# A minibinder against a cyclic nucleotide-binding domain

The target is a cyclic nucleotide-binding domain-containing protein from Pseudonocardia.

Target sequence: MARELDRRSTVQDVPGGTVLLRQRSAVDDLIVLVRGRIATLIDFAGTGDLVVETTEESGRAFGWSGLVAPGRATATLRADADSRILRLPIAVVRDGPPRWTAAVCGLVAGALADRTRDLQARWALPASEPVEAPRNA

Starting binder: MSEAIEAFKRQLEAIMASGENVRERLREFGRDVKRALSRAVRRGDKDLAFELGNEMEIEFLKHLVKLRR

Co-folded model of the target and the binder:
């Protein structure tokens, strides 16, 4: 996270179970995970929320859909463990100088790289065990 | 919506639909998106940078949902 953006952000500690952002709701803040665990959930056709990703990666950003009209959340974010986050107002980033755009886009690039790796991992073999010698009693 | 963004969306859809060399093609695709994002930032094209980031996240999430089903 760029240090000049830290002065415009707030730190928040949240307990596990806290919903940080609801799908389709207005996005007022960019969220950056400092420590803890955040799940990304999507309600797919009224079947209830599906967890599509969980991360513990410090520095991982969420909520940049707020930077593009109409500024609505693409997914629900939930803390799945006690977590510390940074909240940075979307307006500060959107109206800020080019160096802040560069800093935020660096975080976005990192998050997109994570999603690429997730797709790669899920495309490979399903979550089946490698063929190994079984342990007999 | 930029023509470049629409091309990236079509490319990702084609990679995932084809099932051919998906892992390698995704790696190169991810690098191409990152380079495009960096270029938009360097050119000062804030709207393109934000739109590219947002649209690619939406597309990645759509495909992650499909693979969770």

All structures here are predictions, and effects on binding are read from their computed interface scores rather than measured.

## Along the binder's third helix

Round 1 tries F50M+E51A, which scores far below the starting design. Binder F50 originally rests against target L67, T101 and C105, while binder E51 only grazes target V68. The variant cannot be placed reliably. Losing the aromatic ring is the likelier cause, although the swaps are not tested separately.

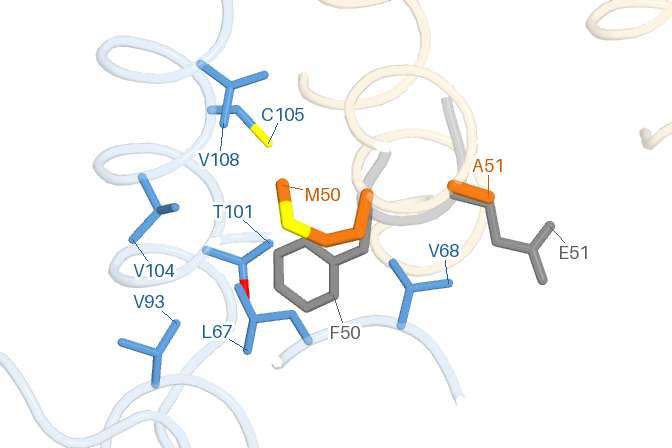
F50M+E51A near target L67, V68, T101 and C105, with old side chains gray, new ones orange and target residues blue. Only one of the repeated predictions is pictured each time, with dashes for its possible hydrogen bonds; the discussion ignores those that don't recur across predictions.

With R23P+L64M in round 2, predicted affinity increases, making this the baseline. In the second helix, proline keeps the backbone hydrogen bond to target Q120 and now leans on W123. In the third, methionine trades target L119 for E53 and R115, retains D118 and R122, and adds a backbone hydrogen bond to R122. Its flexibility may suit these charged neighbors, but either swap could be responsible.

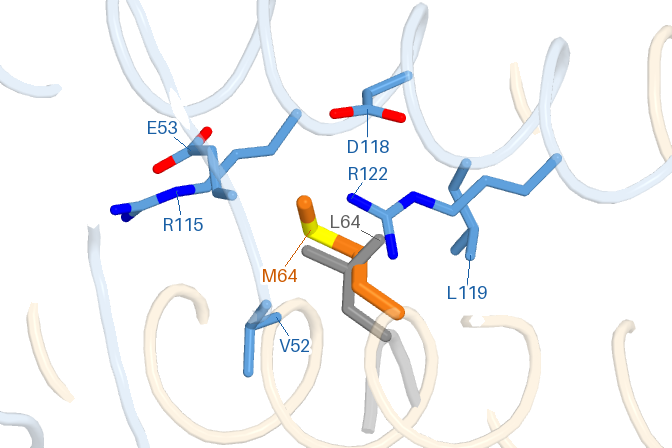
L64M among target E53, R115, D118, L119 and R122.

Round 3, E57N+F60L, is superior by the score and is carried forward. Binder E57 has a salt bridge to target R115 and a hydrogen bond to T74; asparagine gives up both, hydrogen-bonds to R115 and stays against W64. Binder L60 keeps target L112 and R115 but leaves T116 and L119. These mostly lost contacts do not readily explain the gain.

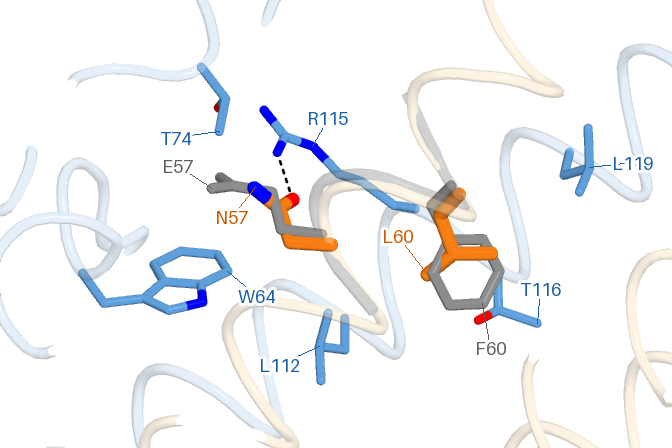
E57N+F60L beside target W64, T74, L112 and R115.

In round 4, V22N+R69V is far inferior to the baseline by the score. Binder V22 lies against target W123, which asparagine hardly reaches, and neighboring binder P23 loses its hydrogen bond to target Q120. The new terminal valine gains contact with target V131, so the damage more plausibly comes from putting a polar group beside the tryptophan.

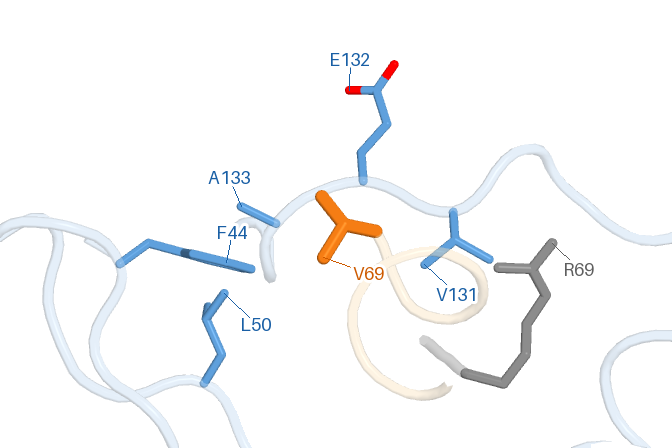
R69V near target F44, L50 and V131, with the old binder overlaid on the new pose.

## Around target L112, R115 and T116

Round 5 brings F8L+G30S+M56I+L61N, which is predicted to be beneficial and becomes the baseline. Binder N61 preserves contact with target I42 and replaces packing against R115 with a hydrogen bond, a natural role for an amide oxygen. Binder S30 settles against target T116, which glycine only brushed. Binder I56 still meets target L112, and position 8 has no lasting target contact. The polar additions may help, though neither is isolated.

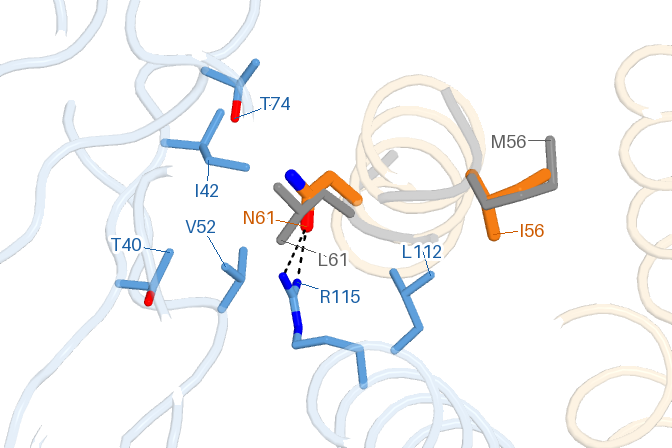
M56I+L61N with target I42, L112 and R115.

Round 6, I56V+I58V, is predicted to be neutral, so the baseline stands. The shorter side chains still reach target L112 and T74, respectively, suggesting that isoleucine's extra carbon adds little.

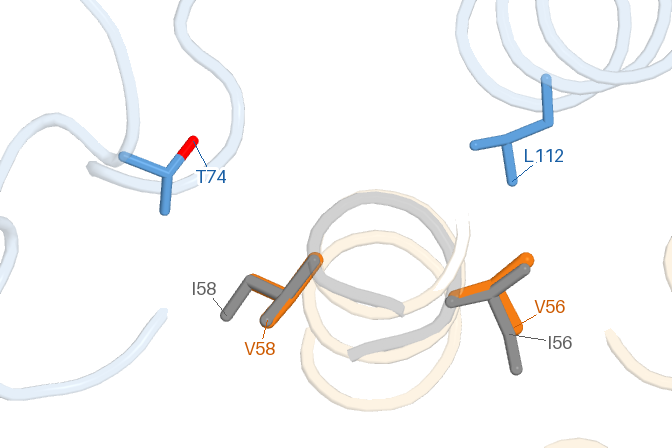
I56V+I58V against target L112 and T74.

Predicted affinity decreases with F29Y+N54R in round 7. Arginine touches target S65 and V68 just as asparagine does, while tyrosine loses the faint contact of binder F29 with target T116. Binder R68 also slips off target R122, but the contacts offer no clear cause.

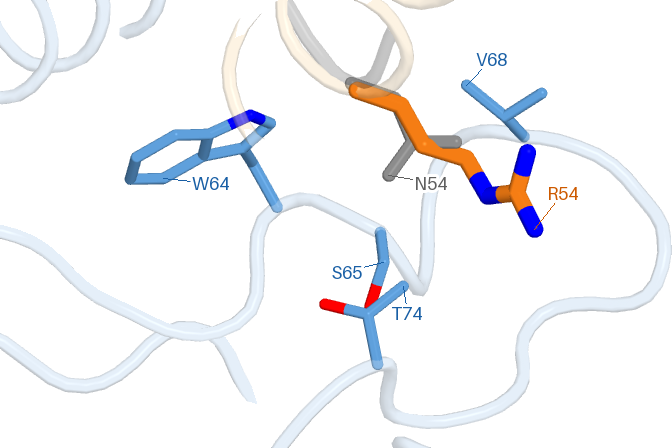
N54R beside target S65 and V68.

## The target's strands and nonpolar helical patches

Round 8, L26M+I56K+V65P+R68Y, scores far below the baseline and yields no dependable pose. In the baseline, binder L26 meets target T116 and Q120, I56 covers target L112, V65 covers target F44 and L50, and R68 hydrogen-bonds to the backbone of target V51. A charge against leucine and a proline within the helix are both plausible culprits.

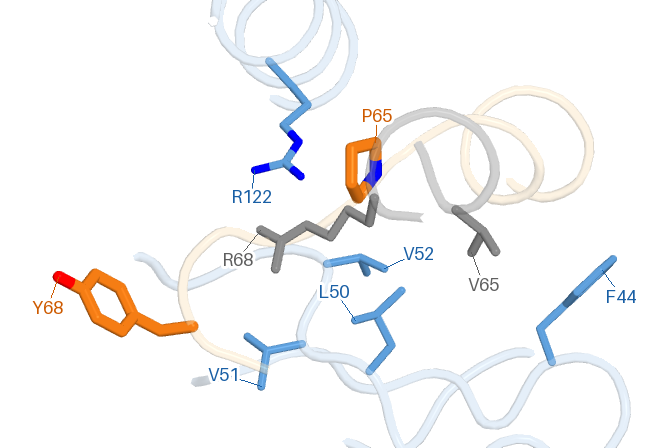
V65P+R68Y overlaid on the earlier pose, near target F44, L50, V51 and R122.

L37I+R69Q leaves predicted affinity about level in round 9 and is not kept. Isoleucine holds target C105 and A109 but drops V108, and glutamine loosens the binder's terminal contact with target F44. New contacts with target I42 and V52 may compensate.

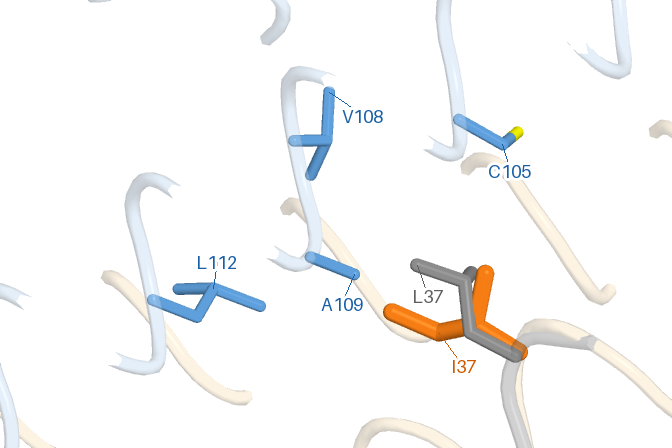
L37I facing target C105, V108 and A109.

In round 10, L12A+F50Y+N54P+L67K is predicted to be strongly deleterious, with no trustworthy placement. Binder L12 is peripheral, but L67 normally nestles among target L119, R122 and W123, where lysine's charge may be unwelcome. Tyrosine also adds a hydroxyl at the largely nonpolar site of binder F50, and proline may distort the helix opposite target S65 and V68.

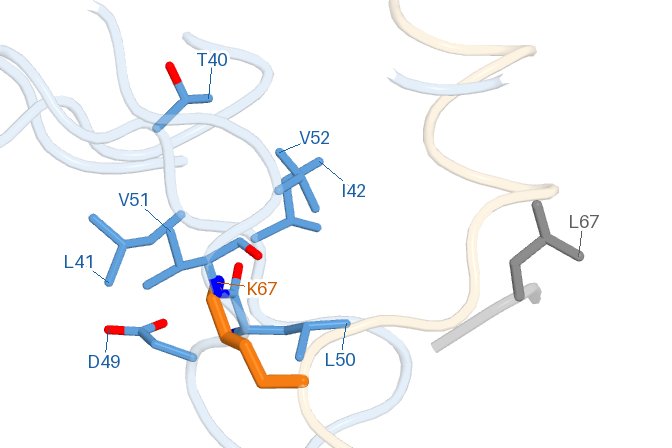
L67K overlaid on the earlier pose, with target I42, L50, V51 and V52.

Round 11, V22I+R68K, scores about even with the baseline, which stays. Isoleucine maintains valine's hydrophobic contact with target W123. Lysine, like arginine, lies along target L50 and R122 and hydrogen-bonds to the V51 backbone, so both swaps appear to conserve the relevant chemistry.

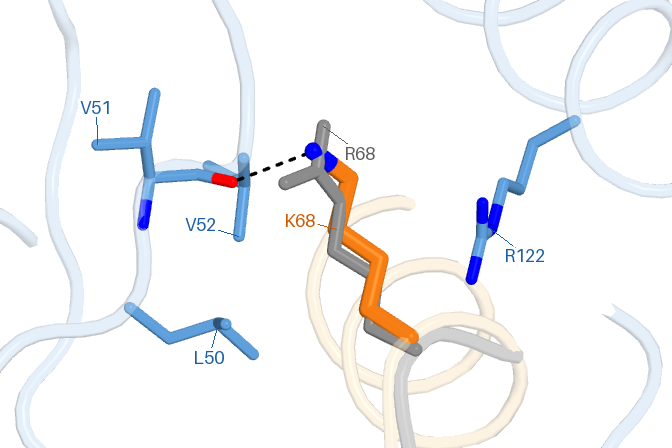
R68K alongside target L50, V51 and R122.

## From target W64 across to W123

Predicted affinity decreases sharply in round 12 with M16N+L26F+F29E+N54D. No reliable complex emerges to explain it. Asparagine replaces a methionine that covers target L119 and W123, phenylalanine adds bulk by target T116 and Q120, and aspartate brings charge toward target S65 and V68. Binder F29 scarcely meets the target, so glutamate there might instead upset the binder's fold.

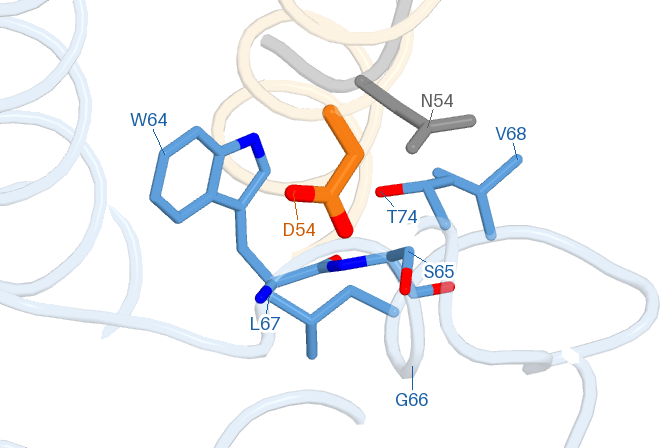
N54D overlaid on the earlier pose, near target W64, S65 and V68.

Round 13, L26F+G53R, is greatly inferior by the score. Both side chains reach further: phenylalanine adds target L119 and W123, and arginine lies against target W64, V108 and L112. However, the backbone hydrogen bond from binder G53 to target W64 disappears, as does the bond from binder K46 to target R94, and binder F50 leaves target T101 and C105. Added bulk seems to displace established contacts.

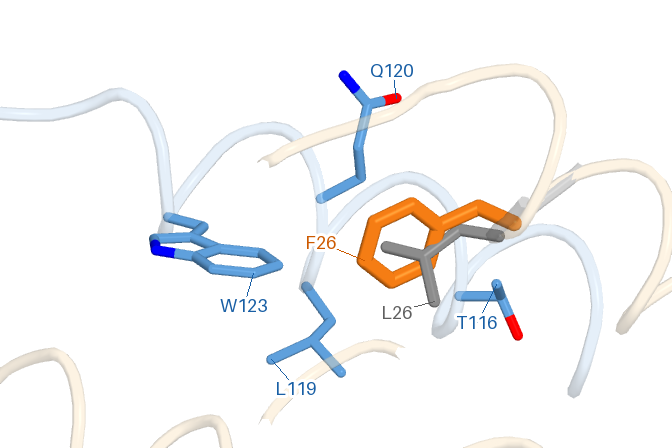
L26F among target T116, L119, Q120 and W123.

R27W+N57F+L60V+L67K scores far below the baseline in round 14. Phenylalanine gains target T40 but cannot reproduce asparagine's hydrogen bond to R115, and binder G53 again loses its bond to target W64. Lysine abandons leucine's contacts with target L119 and W123. Valine shifts from target T116 to R115 and L119, while binder position 27 stays marginal. Lost hydrogen bonds and lost packing could both contribute.

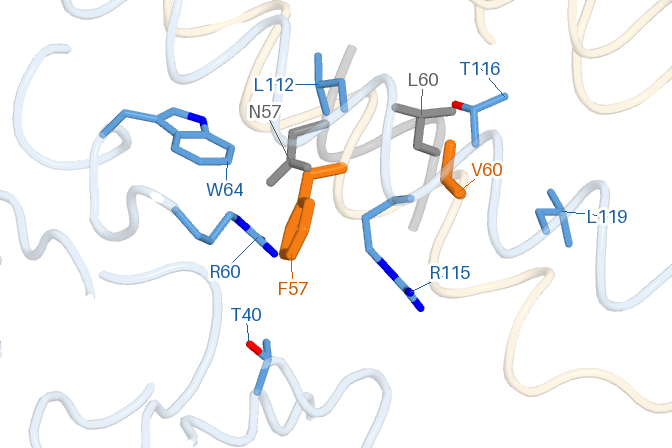
N57F+L60V near target T40, W64, L112, R115 and L119.

Round 15, F29L+L37I+N54F+N57L, is predicted to be highly deleterious. Binder L29 has no stable target contact, I37 retains only target C105, and F54 extends to target T74. Leucine at 57 touches target R115 without hydrogen bonding, and the backbone bond to target W64 vanishes. As in round 14, nonpolar surface looks a poor substitute for these bonds.

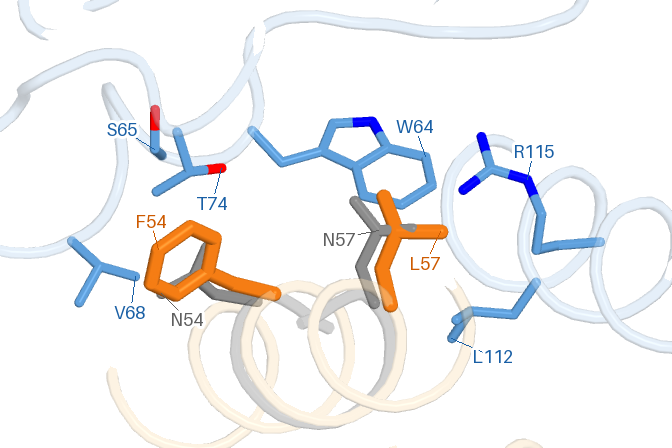
N54F+N57L with target S65, V68, T74, L112 and R115.

In round 16, L12I+V22I is predicted to be neutral and is set aside. Binder position 12 still only skims target L119, and isoleucine at 22 again matches valine against target W123.

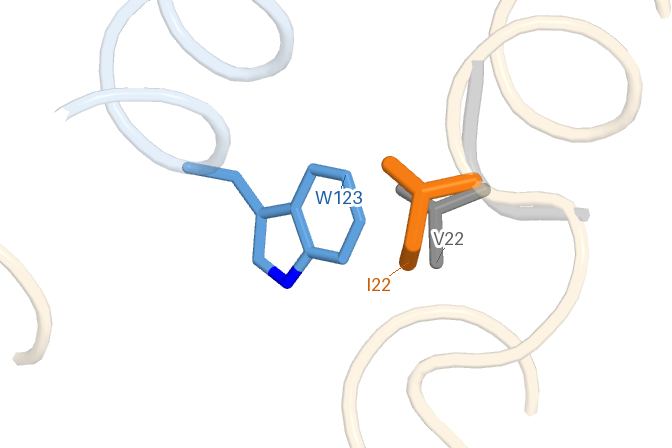
V22I against target W123.

Round 17, F50Q+N54V+H63L+V65F, brings a large decrease in predicted affinity. Glutamine keeps target L67 but loses T101 and C105. Valine adds target W64, binder positions 63 and 65 keep their partners, and binder R68 loses its bond to target V51. Removing the F50 ring is again a suspect, though not isolated.

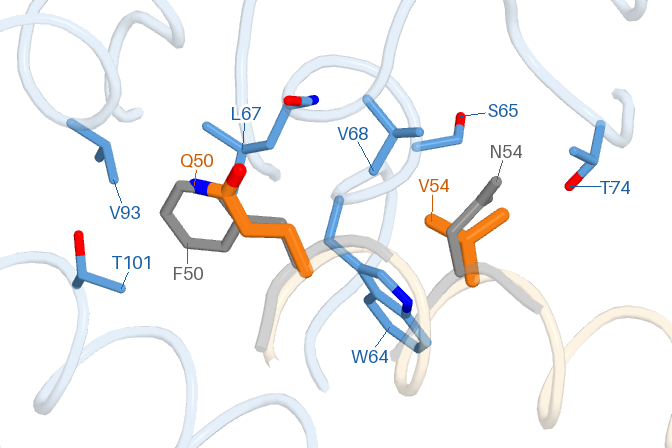
F50Q+N54V near target W64, S65, L67, V68 and T101.

## The interface as a whole

The best design is the round 5 baseline, F8L+R23P+G30S+M56I+E57N+F60L+L61N+L64M, which scores far above the start.

Final binder: MSEAIEALKRQLEAIMASGENVPERLREFSRDVKRALSRAVRRGDKDLAFELGNEINIELNKHMVKLRR

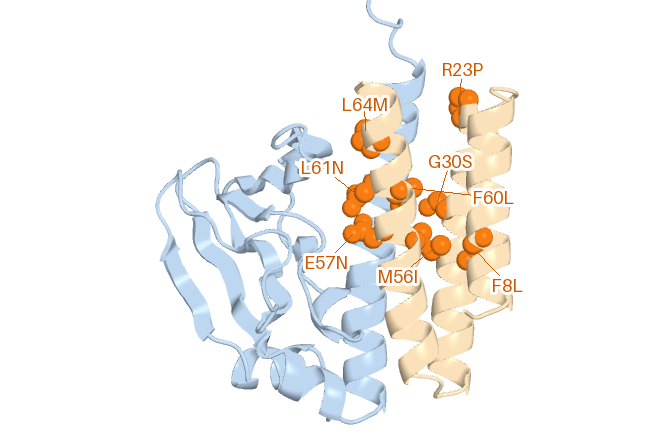
The final complex, with the target pale blue, the binder pale orange and side chains that differ from the start as orange spheres.

The predictions favor hydrophobic contacts flanking a hydrogen-bonded center. At one end, binder F50, L37 and V41 gather around target C105, and every variant replacing F50 scores far lower, always alongside other swaps. At the other, binder M16, L67 and valine or isoleucine at 22 cover target W123, while binder V65 meets target F44 and L50.

Centrally, the models prefer binder G53, bonded through its backbone to target W64, and small neutral amides at 54, 57 and 61, the latter two bonding to target R115. Isoleucine or valine suits binder positions 56 and 58, and arginine or lysine at 68 reaches the backbone of target V51.

On the evidence of combined swaps, the predictions discourage polar or charged residues on the hydrophobic patches, prolines inside the third helix, extra bulk at binder positions 26 and 53, and nonpolar replacements for binder N57.